# Designing a minibinder against translation initiation factor IF-2

Target sequence, IF-2 from Terrabacteria group: MGFADLSIADIAAEYHLPVEKVFHLCDRFKIAYKNQHTCLALEDAKAVISEILASKPKNLNDQDS
Starting binder, an 84-residue minibinder: SRMRRLMRRLMKMFEARARILLIEVAIYMDNDPELKSALIRIMERVEKTGDFRGQAYDVIELIDASGKPELEPLKRRIERFLAN

Predicted starting complex, target first:
């Protein structure tokens, strides 16, 4: 039933990312969308947000990676 | 799973900002089964009461007790949500 009011734009705004970055993540996870107002299912939103959180720097990025 | 069904119900109850926060809490707690169990109990109270703000203090306390520095950004987001 309806819980899918979390859009790509909502996610982008929350994390201060360009919408295009969130589109790229959707493409990587094979998540269908039409535009920034497309709402994501819970599992899809979780996957996208999890990846955003994992890519946030905790230390310097040039630690010899 | 119990968490997934609970999350689906909670997602219907709250606006986008709270939904994202609920998802972040769930993601961080998936890596710690002990914290996940405590989180489920807090979120069940949210569902029963409809009061995410009142229960958010218990989540902050849970984060503090965990001693996990990677949860500090989540704690600060909860605090900012409560300050509104």
């Amino acid at each position: 039933m309806g819980f899918a009011d979390l859009s790509i734009a909502d996610i982008a705004a929350e994390y201060h990312l360009p919408v295009e970055k969130v589109f790229h993540l959707c493409d990587r996870f094979k998540i269908a969308y039409k535009n920034q107002h497309t709402c994501l299912a819970l599992e899809d939103a979780k996957a996208v947000i999890s990846e955003i959180l994992a890519s946030k720097p905790k230390n310097l990025n040039d630690q010899d990676s | 799973s119990r968490m997934r069904r609970l999350m689906r119900r909670l997602m219907k109850m709250f606006e986008a900002r709270a939904r994202i926060l609920l998802i972040e809490v769930a993601i961080y707690m998936d890596n710690d089964p002990e914290l996940k169990s405590a989180l489920i109990r807090i979120m069940e109270r949210v569902e029963k009461t409809g009061d995410f703000r009142g229960q958010a203090y218990d989540v902050i306390e849970l984060i503090d007790a965990s001693g996990k520095p990677e949860l500090e950004p989540l704690k600060r987001r909860i605090e900012r949500f409560l300050a509104n």

IF-2 helps bring the initiator tRNA to the bacterial ribosome. The sequence here may be a single domain of it. Every structure and every binding effect described below is computed; none has been measured.

The site on the target mixes grease and charge. Its helices offer I11, Y15, L42, I49 and L53, along with the acids D10, E14 and E43 and the base K46. A nearby loop adds F3, A4, D5 and L6.

In the starting model, the binder meets this surface mostly with helix 2. I20, I23 and I27 cover the greasy patch, while E24 hydrogen-bonds to the target's Y15. Around them, binder R4 pairs with E43, R19 with D5, D30 with K46 and R77 with E14. Each variant below is built on the best design so far, called the template.

## R19K

Q: Residue 19 is in the binder's helix 2, near the target's loop. What happens when its arginine becomes lysine?

A: The predicted effect is positive, and K19 joins the template. The contacts don't explain why: R19 had a salt bridge and a backbone hydrogen bond to the target's D5, whereas K19 rests against L6 instead. Elsewhere, binder R77 gains contact with Y15 and I20 loses D10.

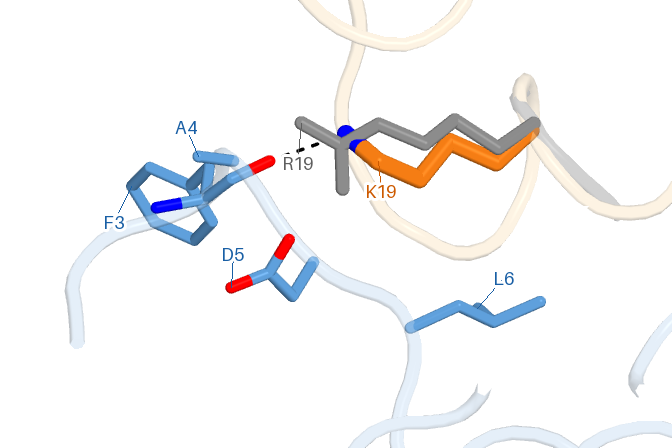
R19K with the old side chain in gray, the new one in orange and the target's F3, A4, D5 and L6 in blue. Each close-up shows one of several predicted models, with close polar atoms joined by dashes; the text goes by what most predictions agree on, which may be fewer bonds.

## M7Q

Q: M7 lies in helix 1 of the binder. Can a polar glutamine take its place?

A: This variant underperforms the template in silico, so M7 stays. The methionine sits against the target's L42; Q7 touches nothing consistently, the binder shifts, and R4 loses its salt bridge with E43. A likely reason is that a polar amide is a poor partner for a leucine.

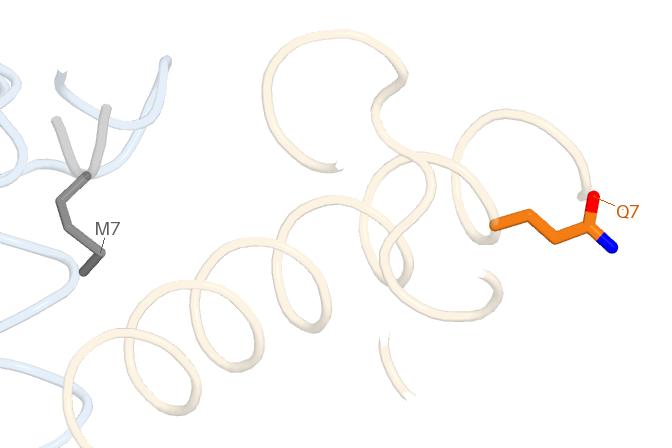
M7Q, with the old binder laid onto the new pose; no target residue is close enough to be drawn.

## K19R/A26E/V46L

Q: Three substitutions arrive together: K19R and A26E in helix 2, and V46L in helix 3. How does the set fare?

A: It outperforms the template in silico, and all three are carried forward. R19 now lies against the target's F3 rather than L6. E26 forms a salt bridge with K46, which A26 could hardly reach, and these opposite charges plausibly help. L46, like V46, has no lasting contact with the target. The trio's gain can't be divided among its members here.

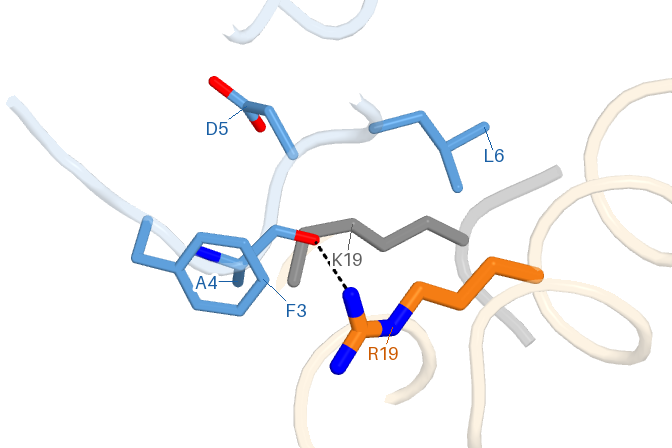
K19R beside the target's F3, A4, D5 and L6.

## R8V/E24V/E26R

Q: What if R8 in helix 1 becomes valine, while helix 2 takes E24V and E26R?

A: The combination is predicted to destabilize the complex strongly, and the template is kept. V24 still touches the target's L53 but loses the hydrogen bond to Y15. R26 gives up K46 and pairs with E43, as R4 loses its own bridge to that residue. Losing two acids from helix 2 may matter, though the shares are unknown. R8 had only a marginal contact with L42, which V8 lacks.

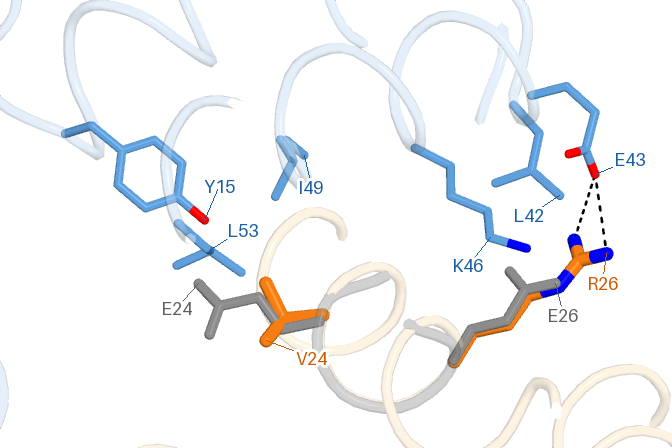
E24V and E26R near the target's Y15, L42, E43, K46, I49 and L53.

## M11P/Y28F/R77A

Q: How does the model respond to M11P in helix 1, Y28F in helix 2 and R77A in helix 5?

A: The predicted effect is strongly negative; none of the three is kept. P11 loses M11's contact with the target's L42, and A77 loses the salt bridge with E14. F28 moves from a slight touch on L53 to a fuller one on L60. The binder also shifts. Proline commonly disrupts helices, so M11P is a reasonable suspect, but not a proven one.

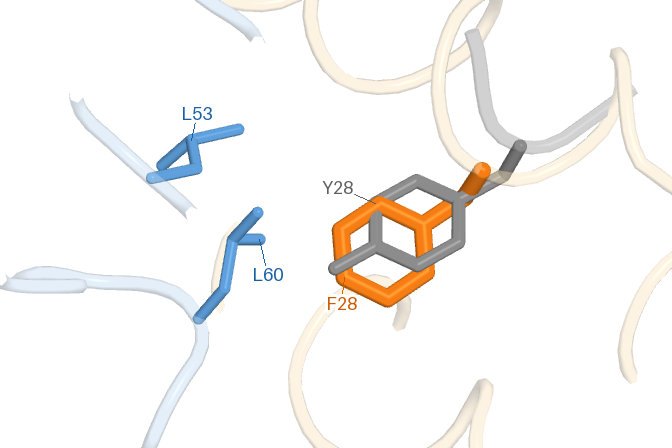
Y28F near the target's L53 and L60.

## L39T

Q: L39 belongs to helix 3 of the binder. Does threonine work there?

A: It is predicted to be severely damaging, and L39 remains. Neither side chain has a steady contact with the target, yet the binder shifts: R4 loses its bridge to E43, M11 leaves L42, and K36 ends up near the like-charged K46. Perhaps L39 supports the binder's own fold, which a smaller, more polar residue would do less well.

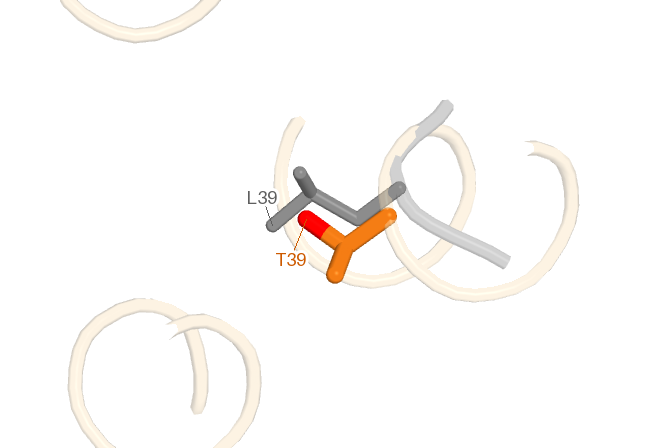
L39T, with the old binder laid onto the new pose; no target residue is close enough to be drawn.

## E24R

Q: What does reversing the charge at position 24, in the middle of helix 2, do?

A: The variant falls far below the template in silico, and E24 is retained. E24 hydrogen-bonds to the target's Y15 and also touches L53. With R24 the model no longer settles on a reliable placement, so no new contacts can be read. The single change suggests that a negative charge suits this spot.

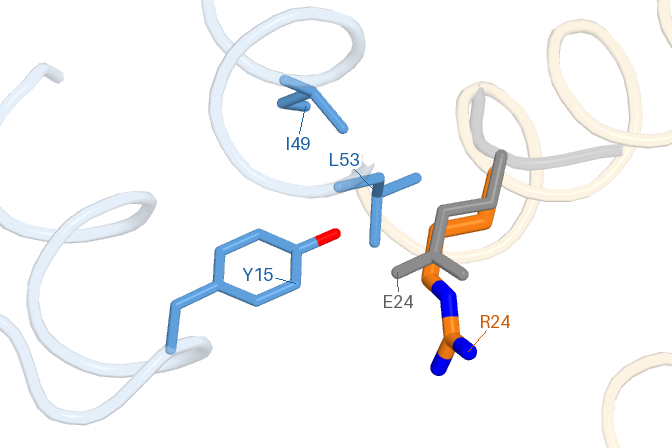
E24R near the target's Y15, I49 and L53.

## A16G/I23V/R80E

Q: Helix 2 takes A16G and I23V, and helix 5 takes R80E. What is the result?

A: The predicted effect is negative, and the template is unchanged. V23 keeps the target's K46 and I49 but loses L42, as a shorter side chain might. G16 loses D10, with only a faint touch on L6, and I20 loses I49. Position 80 has no lasting contact either way. The loss of greasy surface is one plausible cause among several.

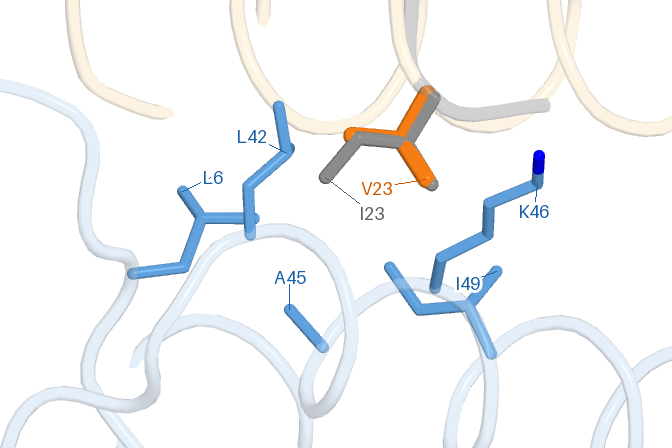
I23V near the target's L6, L42, A45, K46 and I49.

## M11I/K12M/Y28W

Q: Can M11I and K12M in helix 1 work alongside Y28W in helix 2?

A: Together they are predicted to be highly damaging, and all are dropped. I11 keeps the contact with the target's L42, M12 trades A4 for F3, and W28 loses a slight touch on L53. Further along, A16 loses D10 and I20 loses I49, while R77 gains Y15. These modest changes don't account for so large a drop.

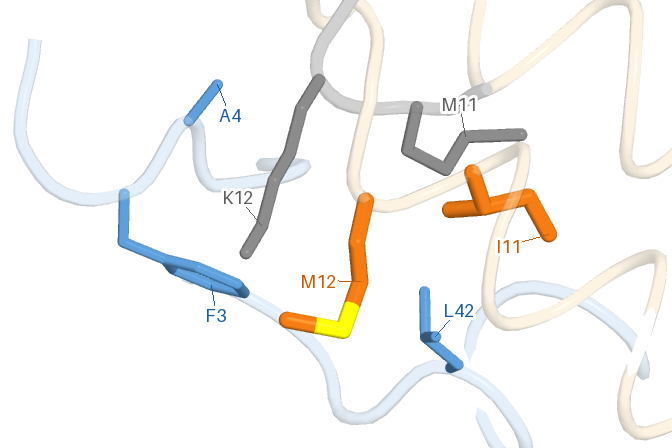
M11I and K12M near the target's F3, A4 and L42.

## L46V

Q: Position 46 in helix 3 returns to valine, with E26 and R19 left in place. What follows?

A: The variant is predicted to destabilize the complex strongly, so L46 stays. Neither residue touches the target steadily, but R4 loses its salt bridge with E43. The larger leucine may fill space better within the binder. This isolates L46 as important to the template, even without direct contact.

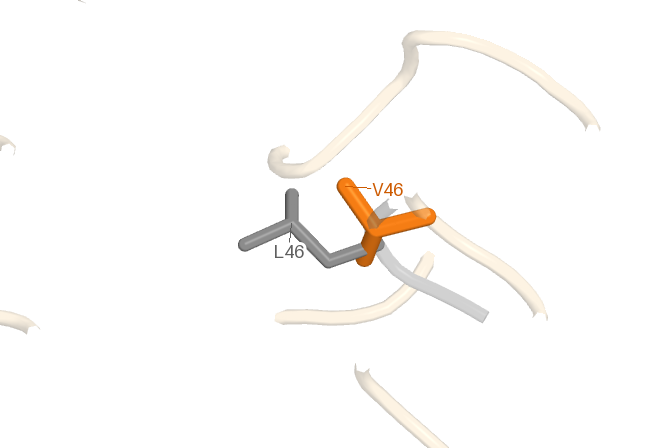
L46V, with no target residue close enough to be drawn.

## R4K/I20N/I23E

Q: What happens when R4K in helix 1 joins I20N and I23E in helix 2?

A: The predicted effect is severely negative, and nothing is carried forward. In the template, I20 covers the target's L6, E14, Y15 and I49, and I23 covers L42, K46 and I49. The variant has no dependable placement. Putting polar and charged groups against greasy residues is a likely problem, but R4K can't be judged separately.

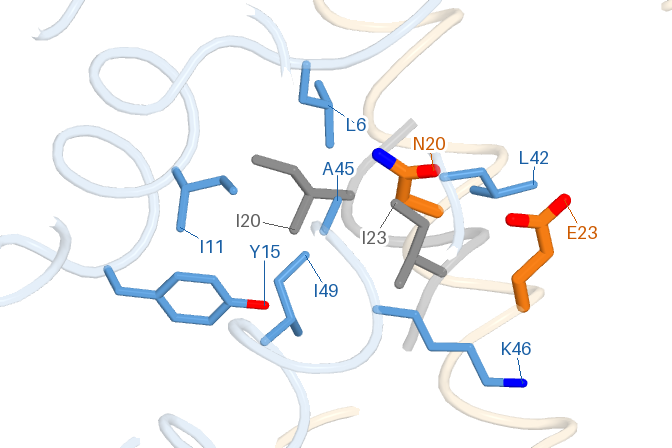
I20N and I23E laid onto the earlier design's pose, near the target's L6, I11, Y15, L42, A45, K46 and I49.

## K12L/R17E/I27M

Q: K12L changes helix 1, while R17E and I27M change helix 2. Does the interface accept them?

A: No: the set is far worse than the template in silico. M27 keeps I27's contacts with the target's K46, I49 and S50, and L12 swaps A4 for M1. E17 sits near E14, where like charges should repel. D30 also loses its salt bridge with K46. The repulsion is a fair suspect, though not isolated.

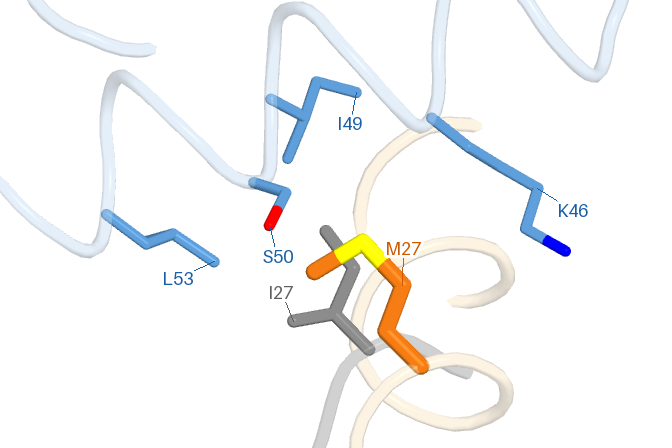
I27M near the target's K46, I49, S50 and L53.

## R4K/M11W/I20Y

Q: What do two bulky aromatics, M11W in helix 1 and I20Y in helix 2, bring when R4K accompanies them?

A: They bring a large predicted loss, and the template stands. Y20 keeps I20's contacts and adds the target's I11, with hydrogen bonds to the backbone of D10 and I11. W11 adds L6 to L42. Against that, K4 all but loses E43 and A16 loses D10. Extra contacts clearly don't guarantee a better prediction, and these don't explain the result.

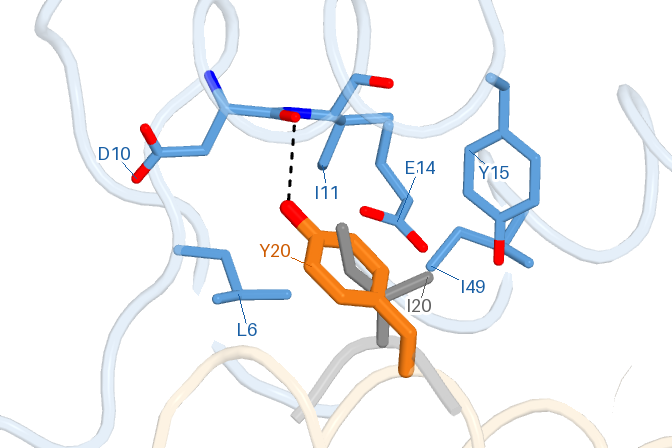
I20Y near the target's L6, D10, I11, E14, Y15 and I49.

## M7E

Q: Back in helix 1, how does glutamate perform at position 7?

A: It is predicted to be severely damaging, and M7 is kept. E7 loses the contact with the target's L42, the binder shifts, and R4, M11 and E26 lose contacts with E43, L42 and K46 respectively. As with glutamine, a polar group probably can't replace methionine's greasy contact.

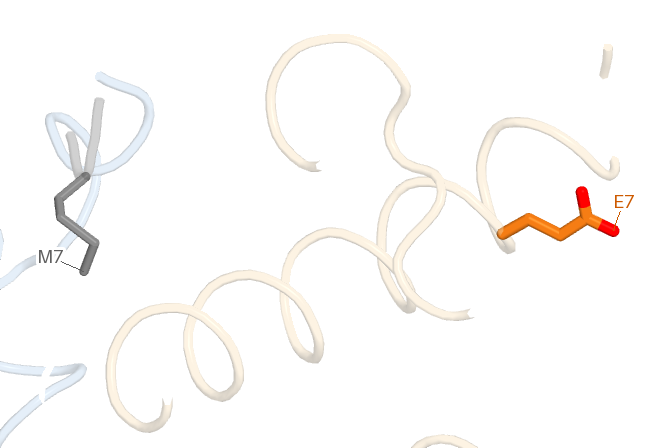
M7E, with the old binder laid onto the new pose; no target residue is close enough to be drawn.

## R19E/I20A/E24Q

Q: Helix 2 takes three neighbouring substitutions, R19E, I20A and E24Q. Does it tolerate them?

A: The trio is predicted to be strongly destabilizing and is rejected. The model gives no trustworthy placement, so only the template's contacts are known: R19 with the target's F3, I20 with L6, E14, Y15 and I49, and E24 with Y15 and L53. Alanine offers less greasy surface than isoleucine, a plausible part of the loss.

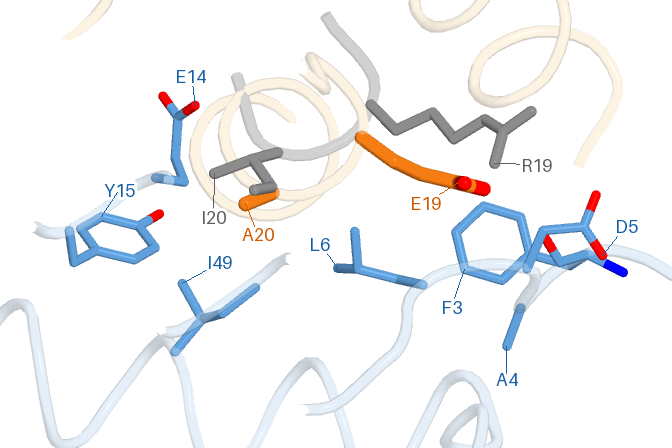
R19E and I20A near the target's F3, A4, D5, L6, E14, Y15 and I49.

## K12R/A16I/R17Q

Q: What if K12R in helix 1 is combined with A16I and R17Q in helix 2?

A: This variant greatly underperforms the template in silico, which stays as it is. R12 loses the target's A4, I16 still meets D10, and Q17 still only grazes E14. The binder shifts, costing R4 its bridge to E43 and M11 its contact with L42. Isoleucine's extra bulk at 16 may contribute.

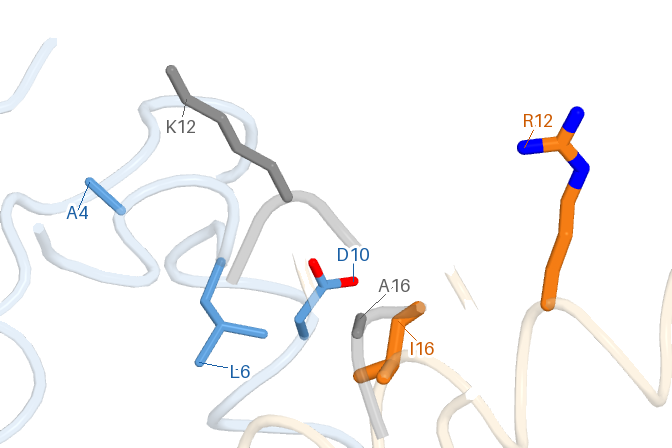
A16I and K12R near the target's A4, L6 and D10.

## I23Q

Q: Only position 23 in helix 2 changes, from isoleucine to glutamine. What is the effect?

A: It is predicted to be highly damaging, and I23 remains. The isoleucine rests against the target's L42, K46 and I49, whereas the Q23 model has no reliable placement. A polar amide is probably a poor match for this greasy contact.

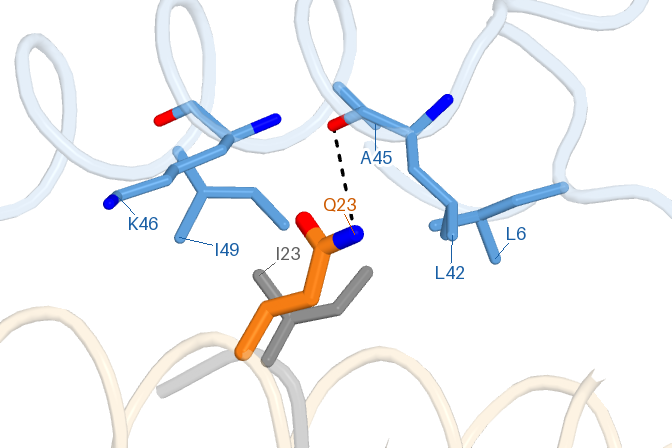
I23Q near the target's L6, L42, A45, K46 and I49.

## I20K/E26Y/R77E

Q: I20K and E26Y alter helix 2, and R77E alters helix 5. How does the complex respond?

A: The predicted effect is strongly negative, and the template is retained. K20 loses the target's L6 and I49. Y26 touches L42 and K46 and hydrogen-bonds to E43, but the salt bridge with K46 is gone. E77 loses R77's bridge to E14, where like charges would now be unfavorable. Any of these could contribute.

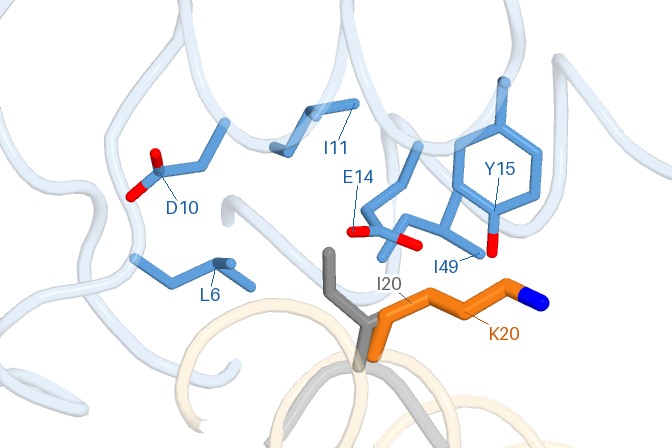
I20K near the target's L6, D10, I11, E14, Y15 and I49.

## The final design

The best design is the template set by K19R/A26E/V46L. Since position 19 is back to arginine, it differs from the start only by A26E and V46L, and its predicted improvement over the start is large.

Final binder: SRMRRLMRRLMKMFEARARILLIEVEIYMDNDPELKSALIRIMERLEKTGDFRGQAYDVIELIDASGKPELEPLKRRIERFLAN

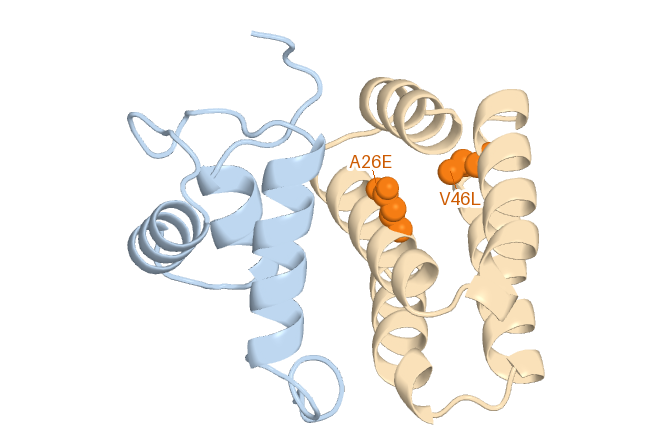
The whole final complex, with the target in pale blue, the binder in pale orange and the side chains that differ from the start as orange spheres.

## What this target wants from a binder

The predictions favor a greasy core on helix 2. I23 is the best supported, since glutamine alone is strongly damaging there. I20 and I27 appear to do similar work, but their substitutions were tested only in company. On helix 1, M7 should stay greasy to meet the target's L42: both polar replacements fail alone.

Charge should complement the target. E24 beside Y15 is well supported, as arginine alone fails there. E26 facing K46, R4 facing E43 and R77 facing E14 make sensible pairs, though no variant isolates their value. Position 19 accepts lysine or arginine; glutamate was tried only in a failed group.

Finally, the predictions favor protecting L39 and L46, which matter without steady contact with the target. Avoid polar groups in the greasy core and like charges facing each other, and don't count on added contacts alone to improve a design.